Designing a nanobody against a Treponema winged helix-turn-helix regulator

This site posed the problem of gripping a surface whose few nonpolar groups lay among charged and polar ones. It spanned a helix carrying lysines and an aspartate, the loop that followed it, and parts of a neighbouring helix and strand. A binder had to cover the greasy patches without stranding the charges between them.

The target was a winged helix-turn-helix transcriptional regulator from Treponema, possibly a single domain of it: MRWWSETTQKVFDLIKANPHISRKQLCDELNINPSAVQKNIKKLKDQNAIKRQGGSKGGHWKIIRTEIKR

The starting binder was a nanobody: DVQLVESGGGLVQAGGSLRVSCAASGRTFSIYVTGWFRQAPGKEREFVAAILLRYGIPYYADSVKGRFTISRDSAKNTVYLQMNSLKPEDTAVYYCAALLRDTTGYYRTEESYDYWGQGTQVTVSS

Predicted starting complex, target first:
């Protein structure tokens, strides 16, 4: 597994602490735009660290791995 | 293992302020989130506040938002809960709890927390 940037690590940590966090909340907390949030989410999904789970009316994040060693 | 000790509870008049502390020892680097919960007589234990330790990011229950502030002092492995504008409804035993980095769970959910302190009594008189 590759090392995450500080931003990617923070996105992961926020999702892990609050599996119901929205993209808007991520933008606000990280002070970055929606495309940057989506890029980091995509990286985490591509590395099988998180996945979206739930029904057709939304969902929540599931943590597949609890942390990445540095 | 992790040990948590709360302190700073006491009796205070309504409208007053009080700061409670949660001192952590043991494998403190393992702590991911520190949370505060409270339990009033005859009620279930409820979420009050939590802090994502690495970044100092706070979370609050709606009932305390704007009145309570959670913070950390990483050098002392201590988390603080500053309680302002206290109301009689805030009277409870306040517990701190640790959610470890190698587990999963939602910061609001008491069952997610792995270690608990003994509690400190806060009493708000009218």
């Amino acid at each position: 597994m590759r090392w995450w940037s500080e931003t990617t690590q923070k996105v992961f940590d926020l999702i892990k602490a609050n599996p119901h966090i929205s993209r808007k909340q991520l933008c606000d907390e990280l002070n970055i735009n929606p495309s940057a949030v989506q890029k980091n989410i995509k990286k985490l999904k591509d590395q099988n660290a998180i996945k979206r789970q739930g029904g057709s009316k939304g969902g929540h994040w599931k943590i597949i791995r609890t942390e990445i060693k540095r | 293992d992790v040990q948590l000790v709360e302190s700073g509870g006491g009796l205070v008049q309504a409208g007053g302020s009080l700061r409670v502390s949660c001192a952590a020892s043991g494998r403190t680097f393992s702590i991911y989130v520190t949370g505060w919960f409270r339990q009033a007589p005859g009620k279930e234990r409820e979420f009050v506040a939590a802090i994502l330790l690495r970044y100092g990011i706070p979370y609050y229950a709606d009932s305390v938002k704007g009145r309570f502030t959670i913070s950390r002092d990483s050098a002392k492995n201590t988390v603080y809960l500053q309680m302002n504008s206290l109301k009689p409804e805030d009277t409870a035993v306040y517990y701190c709890a640790a959610l470890l980095r190698d587990t999963t769970g939602y910061y609001r959910t008491e069952e997610s927390y792995d270690y608990w302190g003994q509690g400190t009594q806060v009493t708000v008189s009218s």

Every structure and every effect on binding described here came from computation, not experiment. Residues are numbered sequentially along each chain, rather than by an antibody scheme. Mutations were always in the binder, and each candidate was made from and compared with the best design so far, the reference.

1. The mutation p.Tyr106Glu replaced a CDR3 ring that lay against the target's loop at Asn18, Pro19 and His20. Applied to the starting design, it was predicted to disfavor binding, and was dropped. The complex could not be modelled reliably, so the glutamate's contacts were unknown, but a charged side chain was plausibly a poor substitute for a flat ring beside proline.

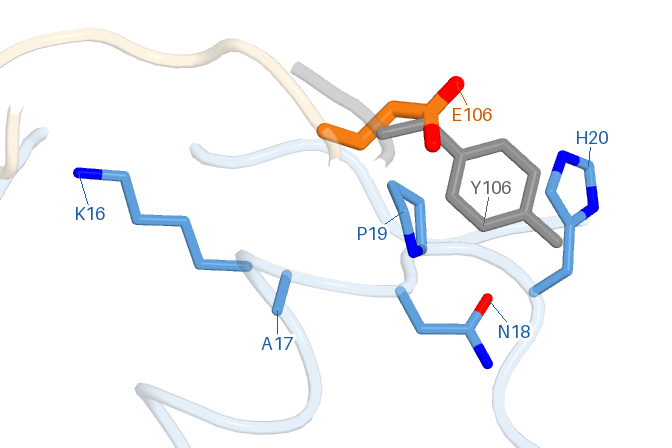
The p.Tyr106Glu site beside target Asn18, Pro19 and His20, with the old side chain gray, the new one orange and target residues blue. These views use one predicted model apiece and draw its polar contacts as dashes; a bond that most other predictions lack is treated as absent in the text.

2. This candidate combined p.Tyr32Phe, p.Arg54Lys and p.Thr104Tyr. Tyr32 in CDR1 had rested on target Asp13, Lys16 and Ala17 and hydrogen-bonded to the Asp13 backbone; Arg54 in CDR2 had formed a salt bridge with Asp13; Thr104 in CDR3 had touched Ile63. The variant was predicted to bind more tightly and became the reference. Phe32 kept the packing without the hydrogen bond, Lys54 kept the salt bridge, and Tyr104 spread across target Lys16, Ile63 and Arg65. Binder Arg101 lost its salt bridge to Glu67, and Thr103 its backbone hydrogen bond to Lys16. Broader packing may have outweighed those losses, though no single mutation could be credited.

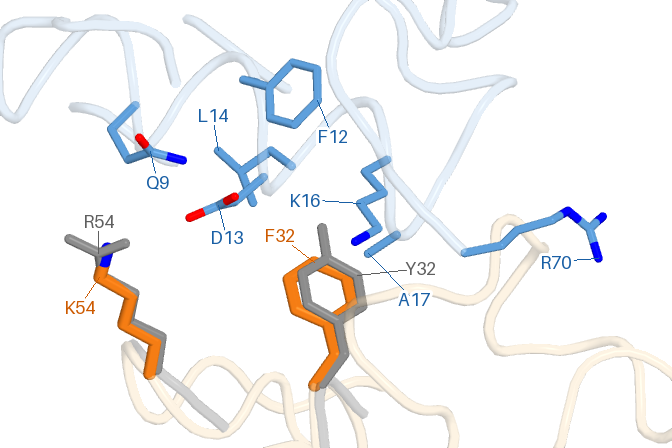
The p.Tyr32Phe and p.Arg54Lys sites, with target residues including Asp13, Lys16 and Ala17.

3. In CDR3, p.Thr103Glu altered a residue that now only grazed target Lys16. With it, the nanobody was predicted to be neither a tighter nor a weaker binder, and the reference stood. Glutamate remained just as peripheral, apparently finding no use for its charge, while binder Ile57 picked up contact with target Leu14.

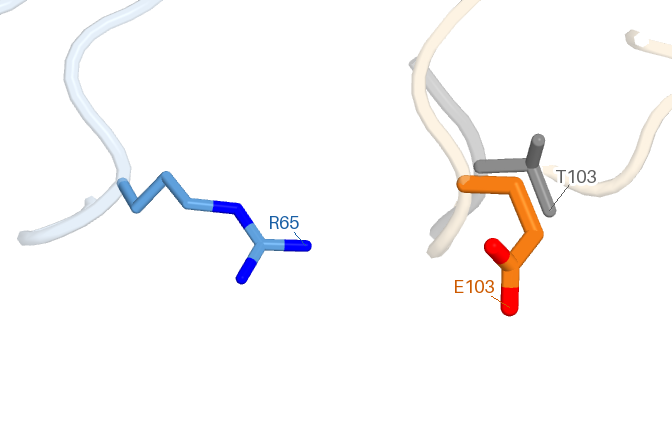
The p.Thr103Glu site, shown with target Arg65.

4. Next, p.Arg101Ile changed a CDR3 residue whose backbone hydrogen-bonded to target Lys16. The mutation boosted predicted affinity and was carried forward. Isoleucine made the same backbone bond, so the contacts did not explain the gain. Removing a positive charge near the lysine may have helped, especially as the arginine had already lost its acidic partner.

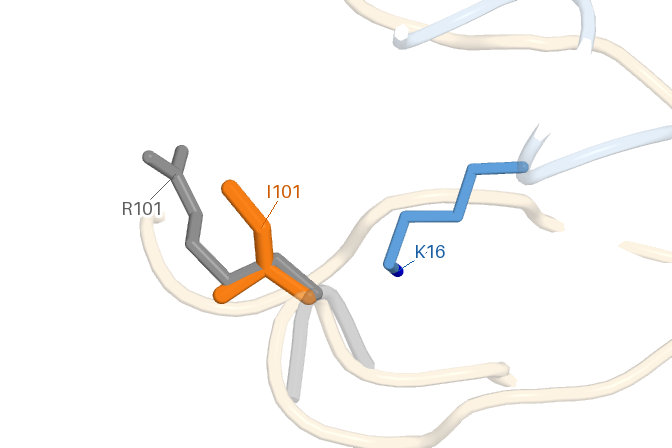
The p.Arg101Ile site, shown with target Lys16.

5. With p.Tyr106Gln, a neutral amide took the place of the ring covering target Asn18, Pro19 and His20. Predicted affinity fell steeply, and the tyrosine stayed. Glutamine retained only Pro19. Since it carried no charge, the result suggested that lost ring surface was a problem in itself.

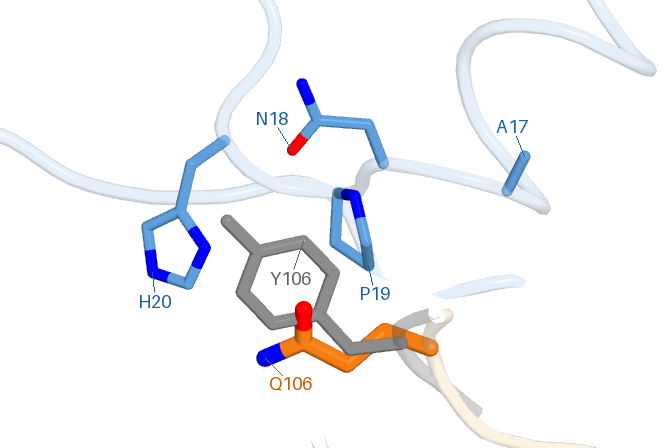
The p.Tyr106Gln site against target Asn18, Pro19 and His20.

6. In CDR2, p.Tyr59Ile replaced a tyrosine that made only glancing contact with target Leu14 and Ala17. Modelled binding worsened greatly, and the candidate was set aside. No trustworthy bound arrangement emerged. Such light contacts could hardly account for the loss; the tyrosine may instead have supported the nanobody's own binding loops.

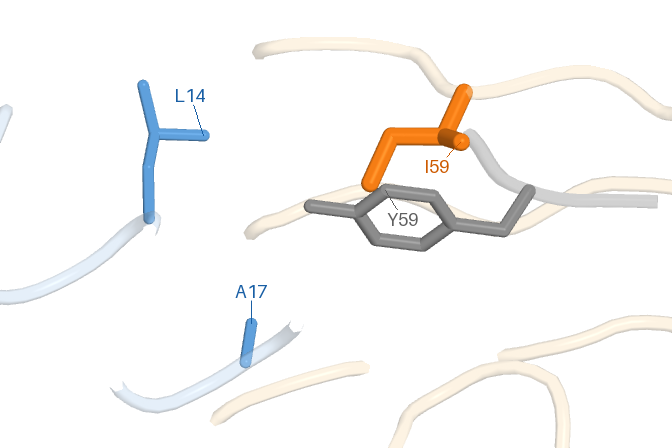
The p.Tyr59Ile site near target Leu14 and Ala17.

7. This candidate joined p.Phe32Tyr, p.Tyr104Gly and p.Tyr106Gly, altering the rings that lay on the target's helix at Asp13, Lys16 and Ala17, its Lys16–Ile63–Arg65 patch and its Asn18–His20 loop, respectively. Applied to the reference, the set was predicted to disfavor binding strongly and was discarded. Tyr32 regained its hydrogen bond to the Asp13 backbone, but Gly104 made no lasting contact and Gly106 merely brushed the target. Stripping the CDR3 rings, and perhaps loosening that loop, seemed the likeliest cause, though the effects could not be separated.

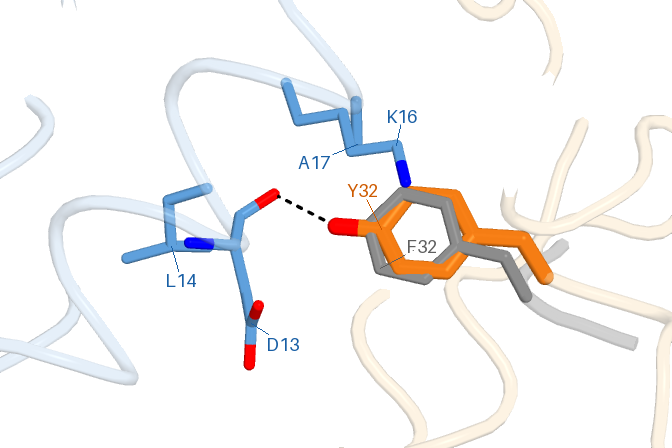
The p.Phe32Tyr site against target Asp13, Lys16 and Ala17.

8. Here p.Phe32Glu came with the reversions p.Lys54Arg and p.Tyr104Thr. Phe32 had covered target Asp13, Lys16 and Ala17, Lys54 had paired with Asp13, and Tyr104 had spanned Lys16, Ile63 and Arg65. The variant was predicted to bind more loosely and was not kept. Glu32 formed a salt bridge with Lys16 but sat close to the like charge of Asp13. Arg54 preserved its ion pair, Thr104 reached only Ile63, and binder Ile57 gained Leu14. Repulsion and reduced packing could both have contributed.

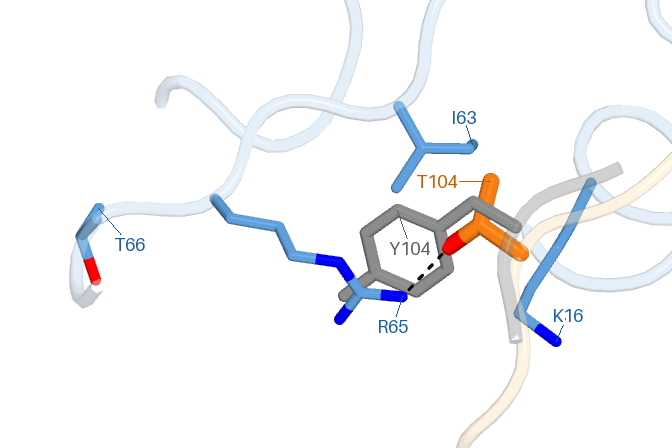
The p.Tyr104Thr site beside target Lys16, Ile63 and Arg65.

9. The mutation p.Tyr59Gln put a polar side chain where the tyrosine skimmed target Leu14 and Ala17. The nanobody became a much weaker binder in the prediction, so the reference was unchanged. Glutamine made only a faint contact with target Glu29, although binder Ile57 gained Leu14 and Tyr107 gained packing against Ala17. The contacts again left the loss unexplained, but with both isoleucine and glutamine faring badly, a structural role for the tyrosine looked more plausible.

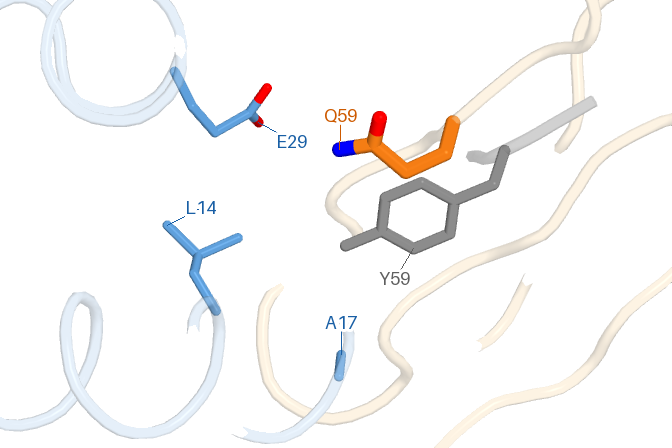
The p.Tyr59Gln site among target Leu14, Ala17 and Glu29.

10. With p.Tyr106Leu, an aliphatic side chain replaced the ring on target Asn18, Pro19 and His20. The mutation severely compromised predicted affinity and was dropped. Leucine scarcely reached Ala17 and Pro19, and the neighbouring binder Tyr107 lost its main-chain hydrogen bond with Ala17. Hydrophobicity alone was apparently insufficient; the tyrosine's breadth probably both covered the target's loop and helped seat CDR3.

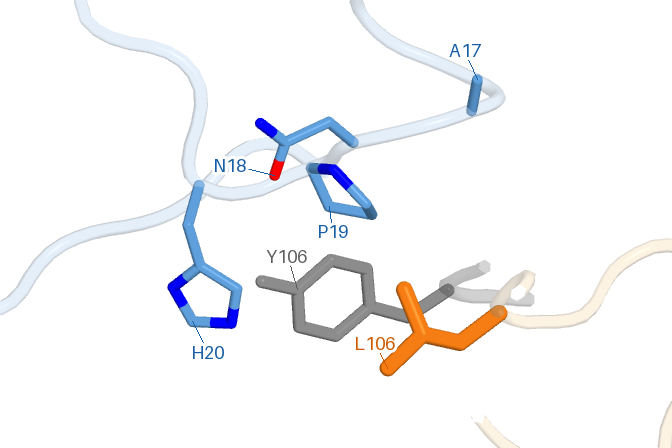
The p.Tyr106Leu site against the target stretch from Ala17 to His20.

11. In CDR1, p.Phe32Leu exchanged the ring lying across target Asp13, Lys16 and Ala17 for a branched side chain. Expected affinity fell sharply, and Phe32 was retained. Leucine held only Lys16, and new contact between binder Leu52 and target Leu14 did not compensate. A flat ring seemed better able to bridge successive turns of the helix.

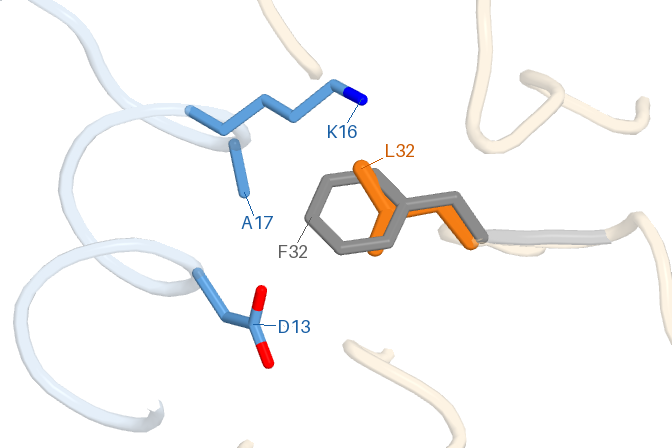
The p.Phe32Leu site against target Asp13, Lys16 and Ala17.

12. This candidate carried p.Phe32Tyr, p.Tyr59Thr and p.Tyr107Phe. Phe32 had lain on the target's helix, Tyr59 had grazed Leu14 and Ala17, and Tyr107 in CDR3 had rested against Asn18 while bonding main chain to main chain with Ala17. Predicted binding worsened markedly, and none of the mutations was kept. The bound geometry was too uncertain to interpret. Earlier results made Thr59 the leading suspect, but the other mutations could not be cleared.

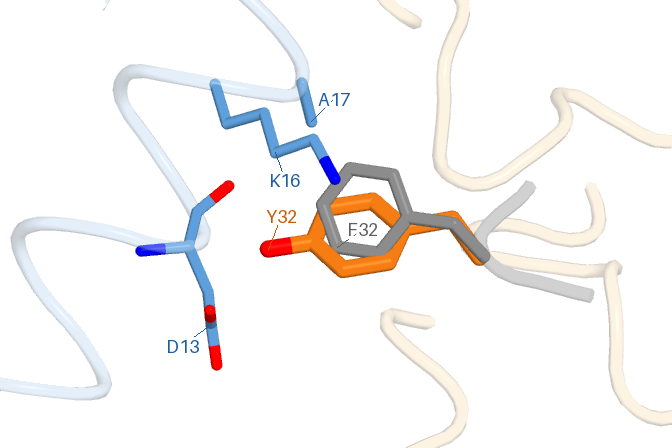
The p.Phe32Tyr site, shown with target Asp13, Lys16 and Ala17.

13. The mutation p.Tyr104Phe removed just the hydroxyl from the ring spanning target Lys16, Ile63 and Arg65. Applied to the reference, it was predicted to disfavor binding and was not adopted. Phenylalanine kept only Ile63. The hydroxyl's added reach and polarity probably suited the flanking basic residues, although no specific hydrogen bond was evident.

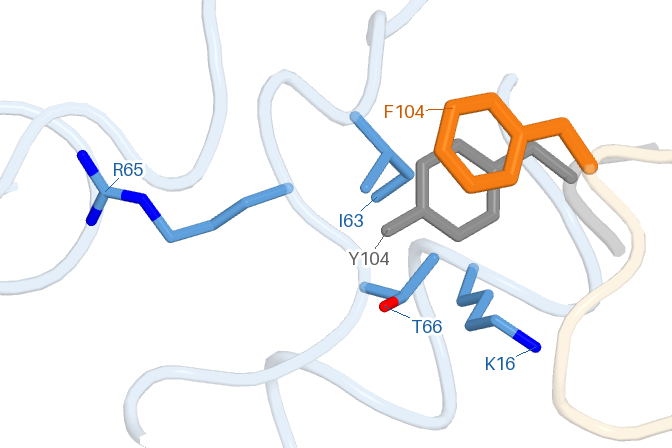
The p.Tyr104Phe site beside target Lys16, Ile63 and Arg65.

14. Near the start of CDR3, p.Leu99Trp enlarged a residue that had no consistent contact with the target. The variant was predicted to bind more tightly and became the reference. Tryptophan reached target Ala17, while binder Leu52 lost its contact with that residue. Alanine's small side chain leaves room for a bulky partner, and the indole probably filled that space more fully.

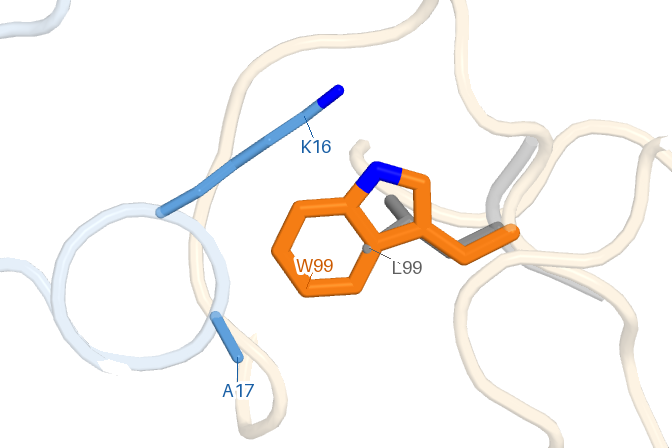
The p.Leu99Trp site near target Lys16 and Ala17.

15. In CDR2, p.Tyr55Phe altered a residue that lay against target Lys10 and Asp13 and hydrogen-bonded to the latter. The nanobody became a weaker binder in the model, so Tyr55 stayed. Phenylalanine touched more of the helix, adding Glu6 and Gln9, and binder Leu52 gained Asp13 and Leu14, but the hydrogen bond was gone. On so polar a surface, satisfying the aspartate appeared to matter more than extra packing.

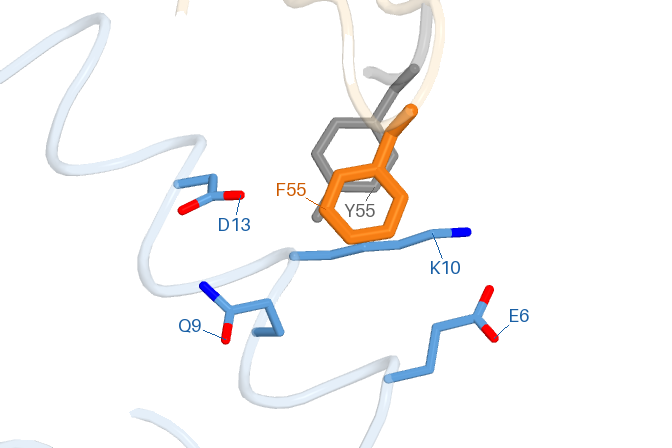
The p.Tyr55Phe site along target Glu6, Gln9, Lys10 and Asp13.

16. With p.Ile101Thr, a smaller, polar residue took over the position whose backbone bonded to target Lys16. The mutation spared predicted affinity, and the reference kept isoleucine. The backbone bond persisted. Threonine's equivalence suggested that the earlier gain owed more to shedding arginine, or to the β-branching these residues share, than to hydrophobicity.

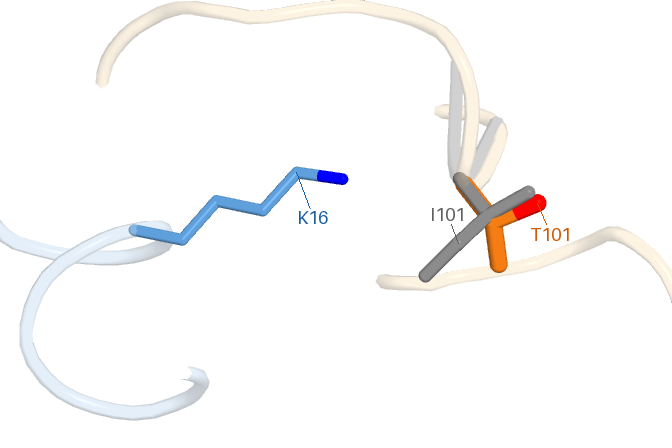
The p.Ile101Thr site, shown with target Lys16.

17. This candidate combined p.Ile57Phe, p.Tyr59Trp and p.Tyr106Gly. Ile57 in CDR2 had leaned on target Glu29, Tyr59 had brushed Leu14 and Ala17, and Tyr106 had covered Asn18, Pro19 and His20. Predicted affinity fell a long way, and the candidate was discarded. Phe57 met target Leu14 and Leu30, Trp59 settled against Leu14 and Ala17, and binder Leu52 gained Asp13, but Gly106 hardly touched the target. Losing Tyr106 fitted the earlier pattern, leaving the merits of the new CDR2 rings unresolved.

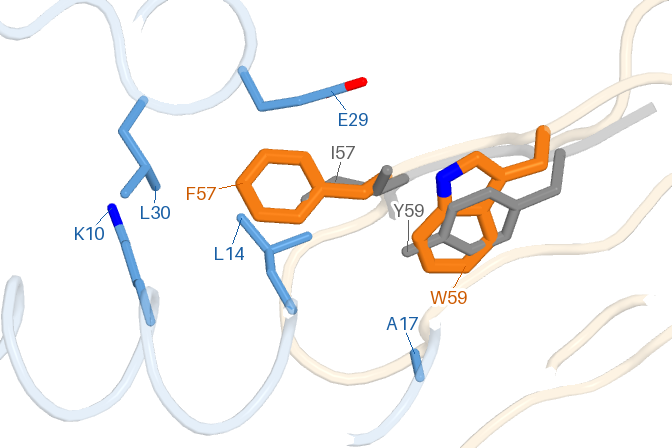
The p.Ile57Phe and p.Tyr59Trp sites, with target residues including Leu14, Ala17, Glu29 and Leu30.

The best design overall was candidate 14, carrying p.Tyr32Phe, p.Arg54Lys, p.Leu99Trp, p.Arg101Ile and p.Thr104Tyr. It was predicted to bind far better than the start, with a confidently modelled interface.

Its sequence was: DVQLVESGGGLVQAGGSLRVSCAASGRTFSIFVTGWFRQAPGKEREFVAAILLKYGIPYYADSVKGRFTISRDSAKNTVYLQMNSLKPEDTAVYYCAAWLIDTYGYYRTEESYDYWGQGTQVTVSS

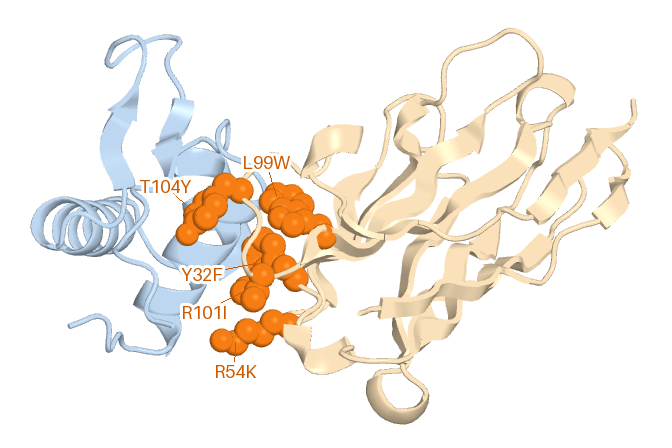
The whole final complex, with the target pale blue, the binder pale orange and side chains that differ from the start as orange spheres.

The predictions favored broad aromatic cover of this target: binder Phe32 across Asp13, Lys16 and Ala17, Trp99 over Ala17, Tyr104 against Ile63 and Arg65, and Tyr106 on the Asn18–His20 loop. Tyrosine outperformed phenylalanine at positions 55 and 104, where charged target residues lay close by, and Tyr55 supplied a hydrogen bond to Asp13. Backbone hydrogen bonds from binder position 101 to Lys16 and from Tyr107 to Ala17 completed the interface, along with Ile57 against Glu29. Position 101 accepted isoleucine or threonine, and position 103 tolerated glutamate. The salt bridge from binder Lys54 was not a steady feature of the final model.

The predictions argued against trading the rings at 32 and 106 for smaller side chains, returning arginine to 101, and, less certainly, placing an acid next to target Asp13. They also favored keeping binder Tyr59, since every candidate that replaced it fared much worse despite how little of the target it touched.